The surface of the addiction module toxin RelE that this binder covered comprised an N-terminal strand and the two helices that follow it. The first helix was rich in lysine and arginine, while the second mixed aliphatic side chains with threonines and amides.

The target sequence was: MEINKTSKFTKSAKRLAKRYKKFTNDLITLNNELQNGVKTSIDLGDNFYKIRLKNSSNLSGKSGGFRVVYFLKTNENEIYLLDIYSKNDVSNISKDKLIQLAKASHLIQ

The 65-residue minibinder began as: GEEEEVEAGDRYLRPLLRRVEEGNDPLAKAAERAAANGRYTRASRIAMTRWQLSDDPSEKMPKPQ

Here is the predicted structure of the unmutated complex.
């Protein structure tokens, strides 16, 4: 599986890395999960997916961690990371926003 | 705003990368406690930190070590 990032994901990940000092370890966990066949991803339709990711910087377990939204190009075995956010900051992400992010990266028309 | 937060992320990640490369990093202690068995090797931490810093969309997420 090839895993690509978008401009929005890059910016969001840099913000979270500053706030959550163990964030790089969480990205390593994400990488392993995406490479090993993702059983816990939620199918959002239209090749959009969401996966939960533990926030190792917040060990209380009460916050719900991070969410990663991505686009799967099924015919090419390629993942495009569209955004990442903390559930403390964002409750959900709309389908319209997912479409905007995918268009900005030229994944859909 | 968002640009200021992104710049703060860069200012945090650049010194972190140097510390990880030198073997003096806070991520190693967390990795030892949370995920035994080398999943979070120094090489993996270097590769992931470099990938986080990069603005190049053509750079793929590093393969797990």
């Amino acid at each position: 599986m090839e895993i690509n990032k978008t401009s929005k994901f890059t910016k969001s990940a840099k913000r979270l890395a500053k706030r959550y000092k163990k964030f790089t370890n969480d990205l390593i966990t994400l990488n392993n999960e995406l490479q090993n066949g993702v059983k816990t991803s939620i199918d959002l339709g239209d090749n959009f997916y969401k996966i939960r990711l533990k926030n190792s910087s917040n060990l209380s377990g009460k916050s719900g961690g991070f969410r990663v939204v991505y686009f799967l190009k099924t015919n090419e075995n390629e993942i495009y990371l569209l955004d990442i956010y903390s559930k403390n900051d964002v409750s959900n992400i709309s389908k319209d926003k997912l479409i905007q992010l995918a268009k900005a990266s030229h994944l859909i028309q | 705003g968002e640009e200021e937060e992104v710049e703060a992320g860069d200012r945090y990640l650049r010194p972190l990368l140097r510390r990880v490369e030198e073997g003096n990093d806070p991520l190693a202690k967390a990795a030892e406690r949370a995920a035994a068995n080398g999943r979070y090797t120094r090489a993996s931490r270097i590769a992931m930190t470099r990938w986080q810093l990069s603005d190049d969309p053509s750079e793929k997420m590093p393969k797990p070590q």

At the outset, the binder's first helix lay against the basic helix of the target, its third helix reached across both target helices, and its C-terminal tail followed the strand. Each step mutated the current lead, meaning the best design up to that point. All structures and binding effects were computed rather than measured, and could be mistaken.

The first mutation, P57L, was expected to improve binding. In the loop after the binder's third helix, Pro57 had only grazed target Lys5, whereas leucine lay against Lys5, Thr6 and Ser7. The longer nonpolar side chain presumably covered surface that proline could not reach. The binder also shifted, gaining a hydrogen bond from its Thr49 to target Thr24 and losing salt bridges from its Glu2 and Glu5 to target Lys8 and Arg15, respectively. This variant became the current lead.

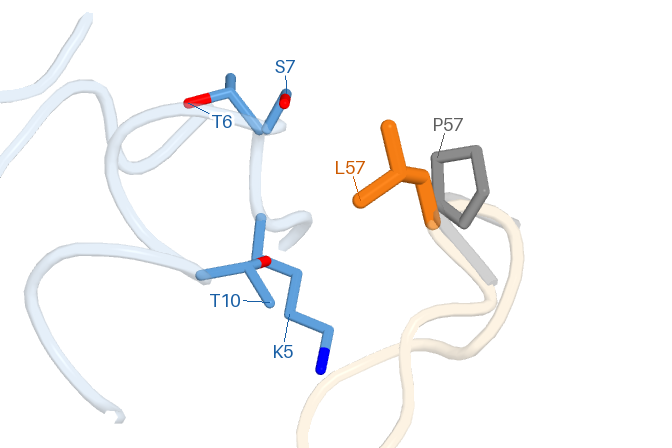
P57L is shown with the old side chain in gray, the new one in orange, and target Lys5, Thr6, Ser7 and Thr10 in blue. Here and below, any dashes link polar atoms that lie close in one sampled model; only those that persist from model to model count as bonds in the text.

When D10N+T49L was modeled, the complex with the target was essentially unaffected. Position 10, in the binder's first helix, had no lasting contact as either acid or amide. In the third helix, Leu49 gave up threonine's hydrogen bond and merely brushed target Thr24, but binder Gln52 took over as that residue's partner and also met target Phe23. The exchange may have evened out, and neither mutation was kept.

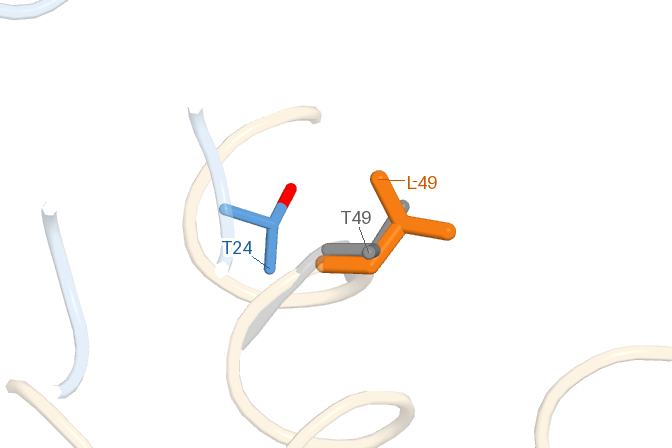
T49L is shown beside target Thr24.

Per the model, W51Y+L57Q probably impaired recognition of the target severely, and the pair was dropped. Binder Trp51, in the third helix, had rested on target Lys5 and Phe9, with Leu57 covering the neighboring stretch. The variant could not be placed reliably, so its contacts were unknown. A smaller ring and a polar amide plausibly removed too much nonpolar surface, but their effects could not be separated.

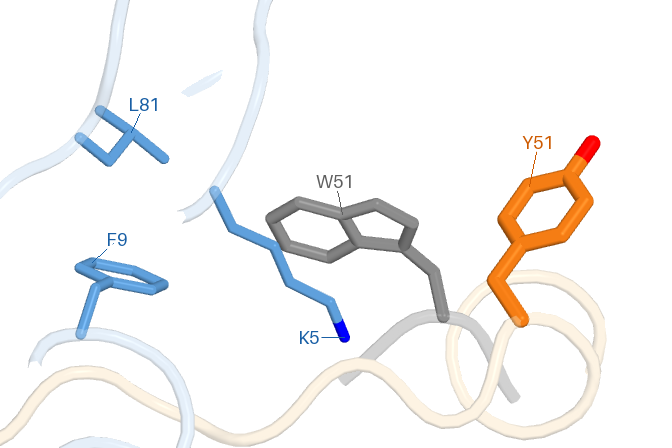
W51Y is laid onto the earlier pose, with target Lys5, Phe9 and Leu81.

D10N alone was expected to leave binding much as it was. In this lead, neither aspartate nor asparagine at binder position 10 engaged the target steadily, so the charge apparently had little to act on. The current lead was retained.

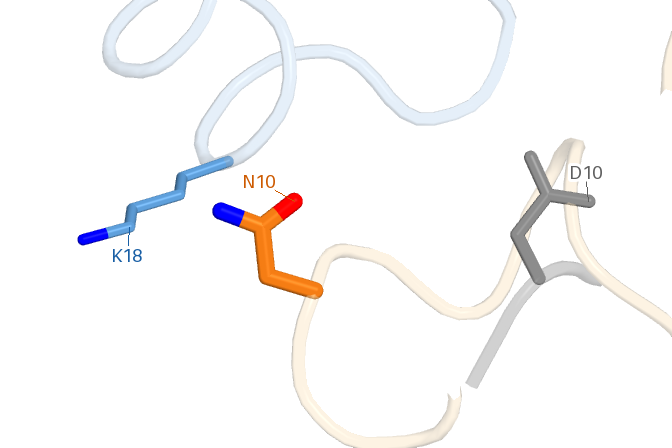
D10N is shown near target Lys18, with the old binder laid onto the new pose.

When S44V was modeled, the complex was strongly destabilized. Binder Ser44, in the third helix, had just reached target Ile28, and with valine no dependable arrangement of the two proteins emerged. A beta-branched side chain may have crowded the site or strained the helix, although so light a contact did not explain so large a loss. Serine stayed.

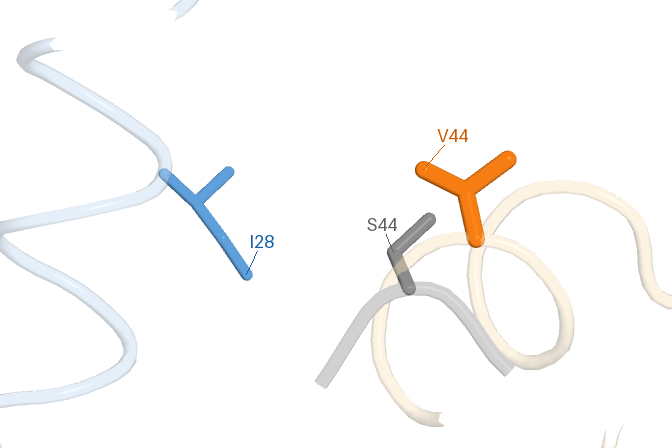
S44V is laid onto the earlier pose, beside target Ile28.

According to the model, V6E+P64Y probably impaired recognition. In the binder's first helix, Val6 had skimmed target Lys21, and glutamate found no steady partner. In the tail, Pro64 had sat against target Asn31 and Gln35, while tyrosine met Ile28 and Asn32 instead. The binder moved, bringing its Tyr40 onto the target's second helix but parting its Arg45 from target Asn25 and its Met48 from target Asn31. Neither mutation could be blamed alone, and both were discarded.

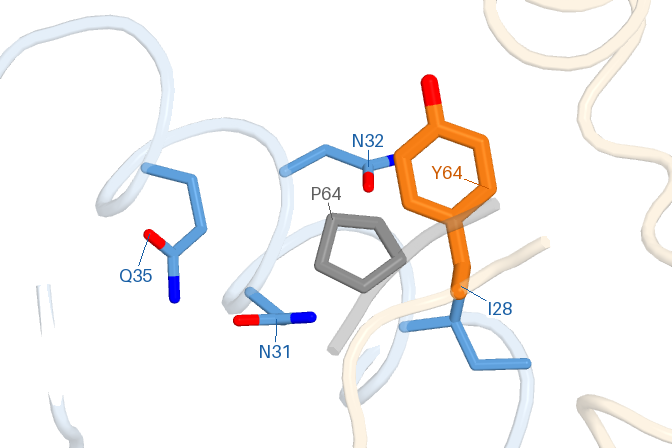
P64Y is shown with target Ile28, Asn31, Asn32 and Gln35.

T49L by itself was expected to make little difference to binding. Once again the hydrogen bond to target Thr24 passed from binder position 49 to Gln52, and the leucine made only glancing contact. The threonine hydroxyl thus seemed dispensable when a neighbor could stand in for it. The current lead did not change.

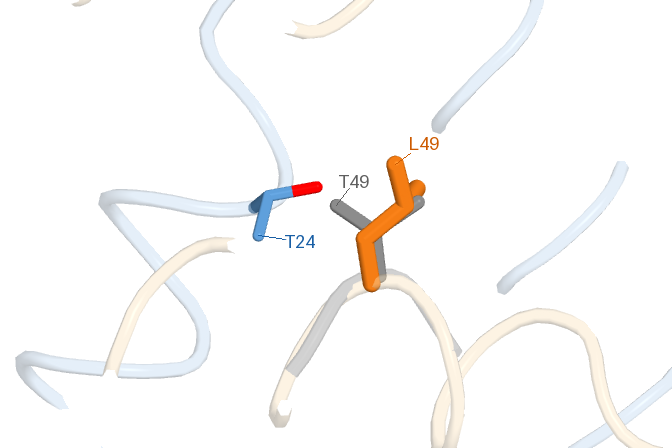
The side chains exchanged in T49L appear next to target Thr24.

When Q52I+L53V was modeled, the complex was destabilized, and the pair was set aside. At the end of the binder's third helix, Ile52 lay against target Ala13 and Leu27 as glutamine had, and Val53 preserved a backbone hydrogen bond to target Lys14. The binder nonetheless shifted. Its Glu2 and Glu5 recovered their lost salt bridges, while its Thr49 let go of target Thr24 and its Met61 left target Leu27.

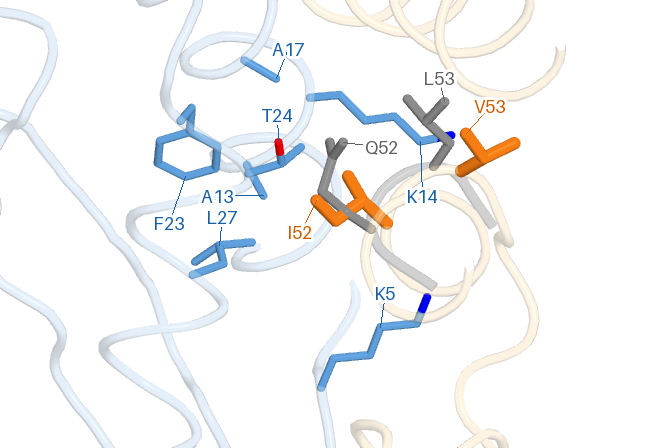
Q52I+L53V is shown among target residues including Ala13, Lys14, Thr24 and Leu27.

Per the model, Q52I alone probably impaired recognition as well. The same contacts were gained and lost as in the preceding step, so this mutation sufficed without L53V. Isoleucine still reached target Ala13 and Leu27, which suggested that nonpolar contact was not all the site required. Glutamine, which is unbranched near the backbone and able to hydrogen bond, may have fitted better, and it was retained.

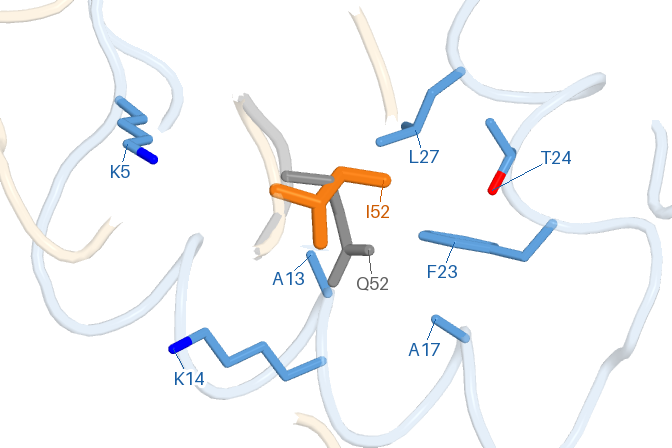
Q52I is shown with target residues including Ala13, Phe23, Thr24 and Leu27.

N37G+T49L was expected to improve binding, and the pair entered the current lead. Binder position 37, in a loop, had no steady target contact before or after. Leu49 lost threonine's hydrogen bond but now settled against target Thr24, and a shift of the binder restored the salt bridges from its Glu2 and Glu5 to target Lys8 and Arg15. Since T49L alone had been neutral in the same lead, the glycine appeared to matter, by itself or together with leucine, perhaps by letting the loop turn more easily.

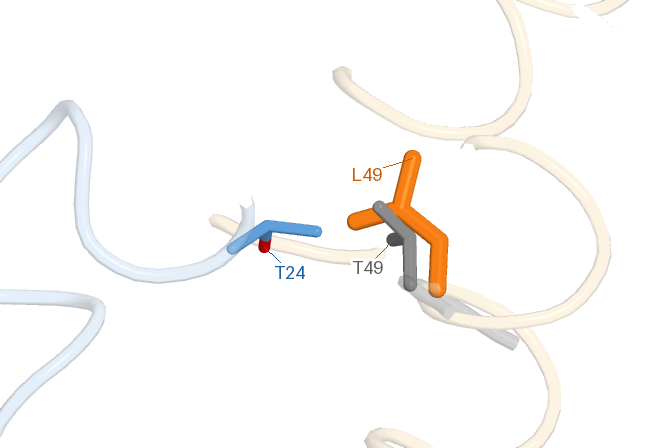
The T49L mutation of this pair is shown with target Thr24.

When G9W was modeled, the complex was destabilized. Gly9, in the binder's first helix, had lain just within reach of target Lys14 and Lys18. Tryptophan formed no lasting contact, and the newly restored salt bridges of binder Glu2 and Glu5 disappeared. The indole probably kept the helices from approaching closely, and glycine remained.

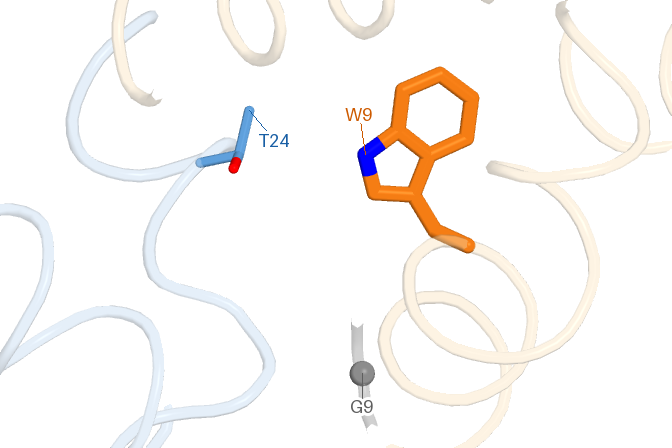
G9W is shown with target Thr24, the old binder being laid onto the new pose.

Per the model, R45K probably left recognition intact. Arg45, in the binder's third helix, had donated a hydrogen bond to target Asn25, whereas lysine leaned on target Thr24. One long, basic side chain seemed to serve about as well as the other, and the current lead kept arginine.

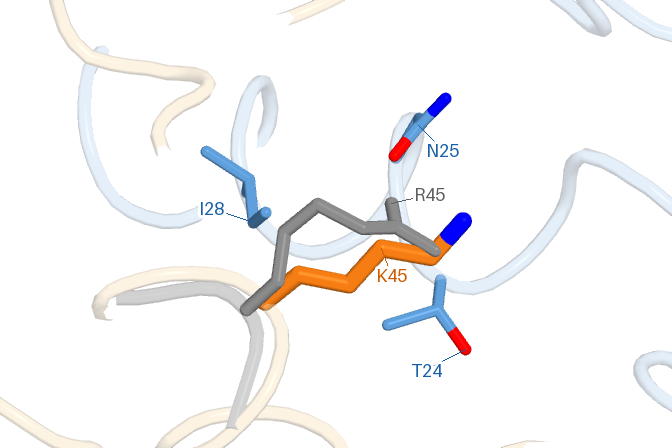
R45K is shown with target Thr24, Asn25 and Ile28.

M48E was expected to weaken binding greatly. From the binder's third helix, Met48 had nestled among target Thr24, Leu27, Ile28 and Asn31. The glutamate variant yielded no trustworthy binding geometry. The likely reason was the cost of stripping water from a carboxylate in a partly hydrophobic patch that offered no countercharge. Methionine was kept.

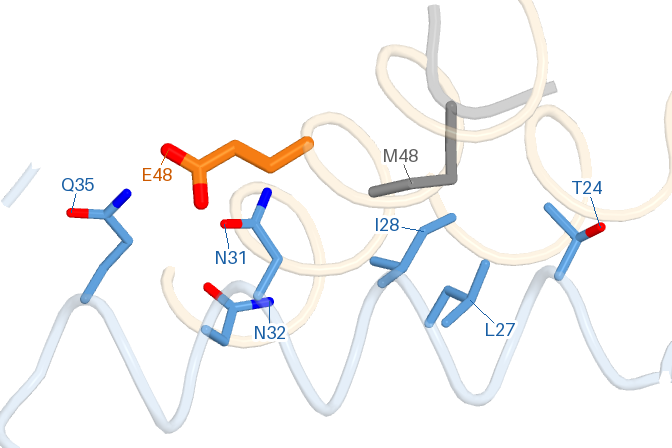
M48E is laid onto the earlier pose, among target residues including Thr24, Leu27, Ile28 and Asn31.

When D10N was modeled on the lead containing Gly37 and Leu49, the complex was stabilized, and the mutation was carried forward. Unlike in the earlier steps, binder Asp10 here lay against target Lys14 and formed a salt bridge with it. Asparagine kept the packing and substituted a hydrogen bond, while binder Arg39 gained contact with target Ile28 and binder Trp51 with target Leu81. A neutral amide may have been cheaper to bury, particularly as binder Asp55 also paired with that lysine. The mutation apparently mattered only when the position faced a partner.

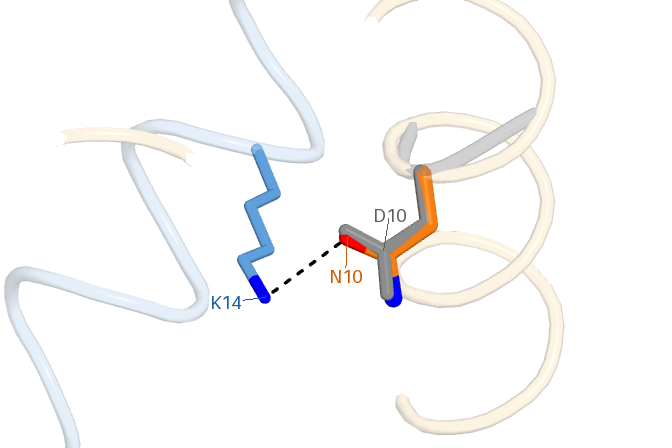
D10N is shown beside target Lys14.

According to the model, V6W probably impaired recognition, and it was not adopted. Binder Val6 had by now come to rest on target Lys11, and tryptophan spread over Thr10, Lys11 and Lys14. One turn away, however, binder Glu2 lost its salt bridges to target Lys8 and Arg15. The broader contact seemingly did not repay the loss of those charge pairs.

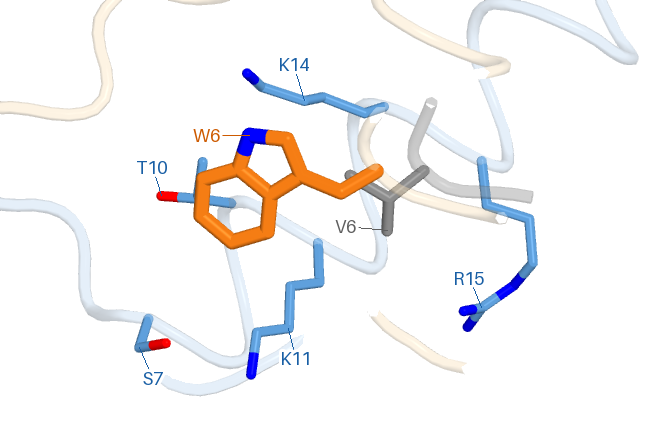
V6W is shown with target Ser7, Thr10, Lys11, Lys14 and Arg15.

R39L was expected to weaken binding sharply. In the loop before the binder's third helix, leucine touched target Ile28 and Asn32 just as arginine had, so the local contacts did not explain the result. Farther away, binder Glu2 lost its salt bridges and binder Glu5 its packing against target Arg15. Arginine, which was retained, may have helped to set the orientation of the whole binder.

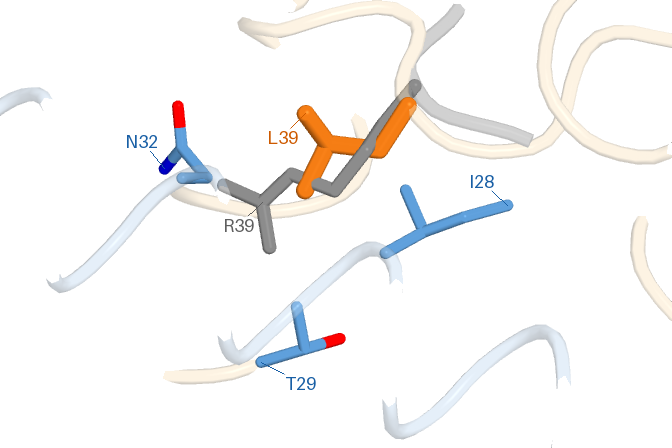
R39L is shown with target Ile28, Thr29 and Asn32.

When N24E+L57P was modeled, the complex was destabilized, and neither mutation was taken up. Binder loop position 24 had no steady partner in either form. Restoring proline at binder position 57 removed the contact with target Lys5, Thr6 and Ser7, and the salt bridges of binder Glu2 were also lost. This agreed with the predicted benefit of leucine in the first step, although a contribution from N24E could not be excluded.

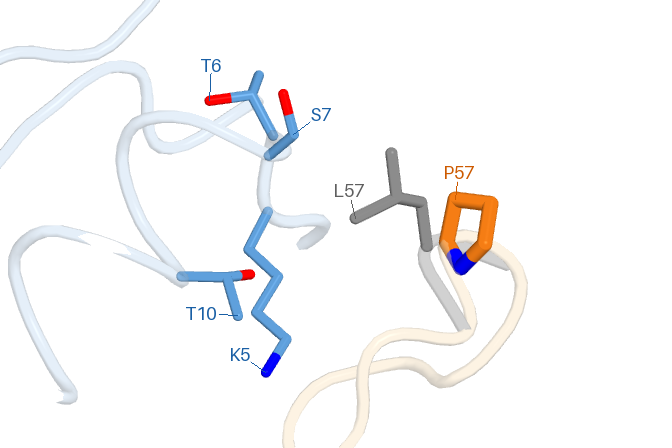
L57P is shown with target Lys5, Thr6, Ser7 and Thr10.

The best design overall carried D10N+N37G+T49L+P57L. It was predicted to bind far better than the starting design, and its interface was modeled with confidence.

Its sequence was: GEEEEVEAGNRYLRPLLRRVEEGNDPLAKAAERAAAGGRYTRASRIAMLRWQLSDDLSEKMPKPQ

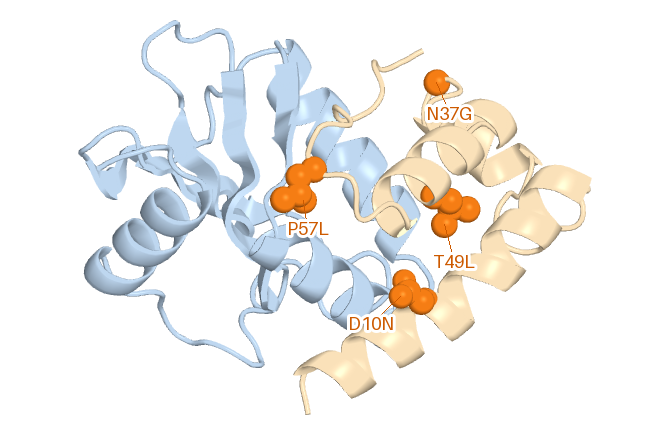
The whole final complex is shown with the target in pale blue, the binder in pale orange, and the side chains that differ from the start as orange spheres.

Taken together, the predictions favored a binder with nonpolar side chains at the heart of the interface: Met48 against target Leu27 and Ile28, Trp51 against target Lys5, Phe9 and Leu81, and Leu57 along target Lys5 to Ser7. Trp51 was never mutated alone, so its role was less certain, as was that of the tail, where binder Met61 paired its backbone with target Ile3. Along the target's basic helix, the favored design placed acidic Glu2 and Glu5 opposite target Lys8 and Arg15, and a neutral amide at position 10 against target Lys14. It also combined Gly37 with Leu49, while binder position 45 accepted either arginine or lysine.

The predictions disfavored a negative charge at binder position 48, tryptophan's bulk at 6 or 9, beta-branched replacements for Ser44 or Gln52, and leucine in place of Arg39. Added hydrophobic bulk was expected to help where it reached uncovered surface, as at position 57, but not where it came at the expense of the charge pairs along the target's basic helix.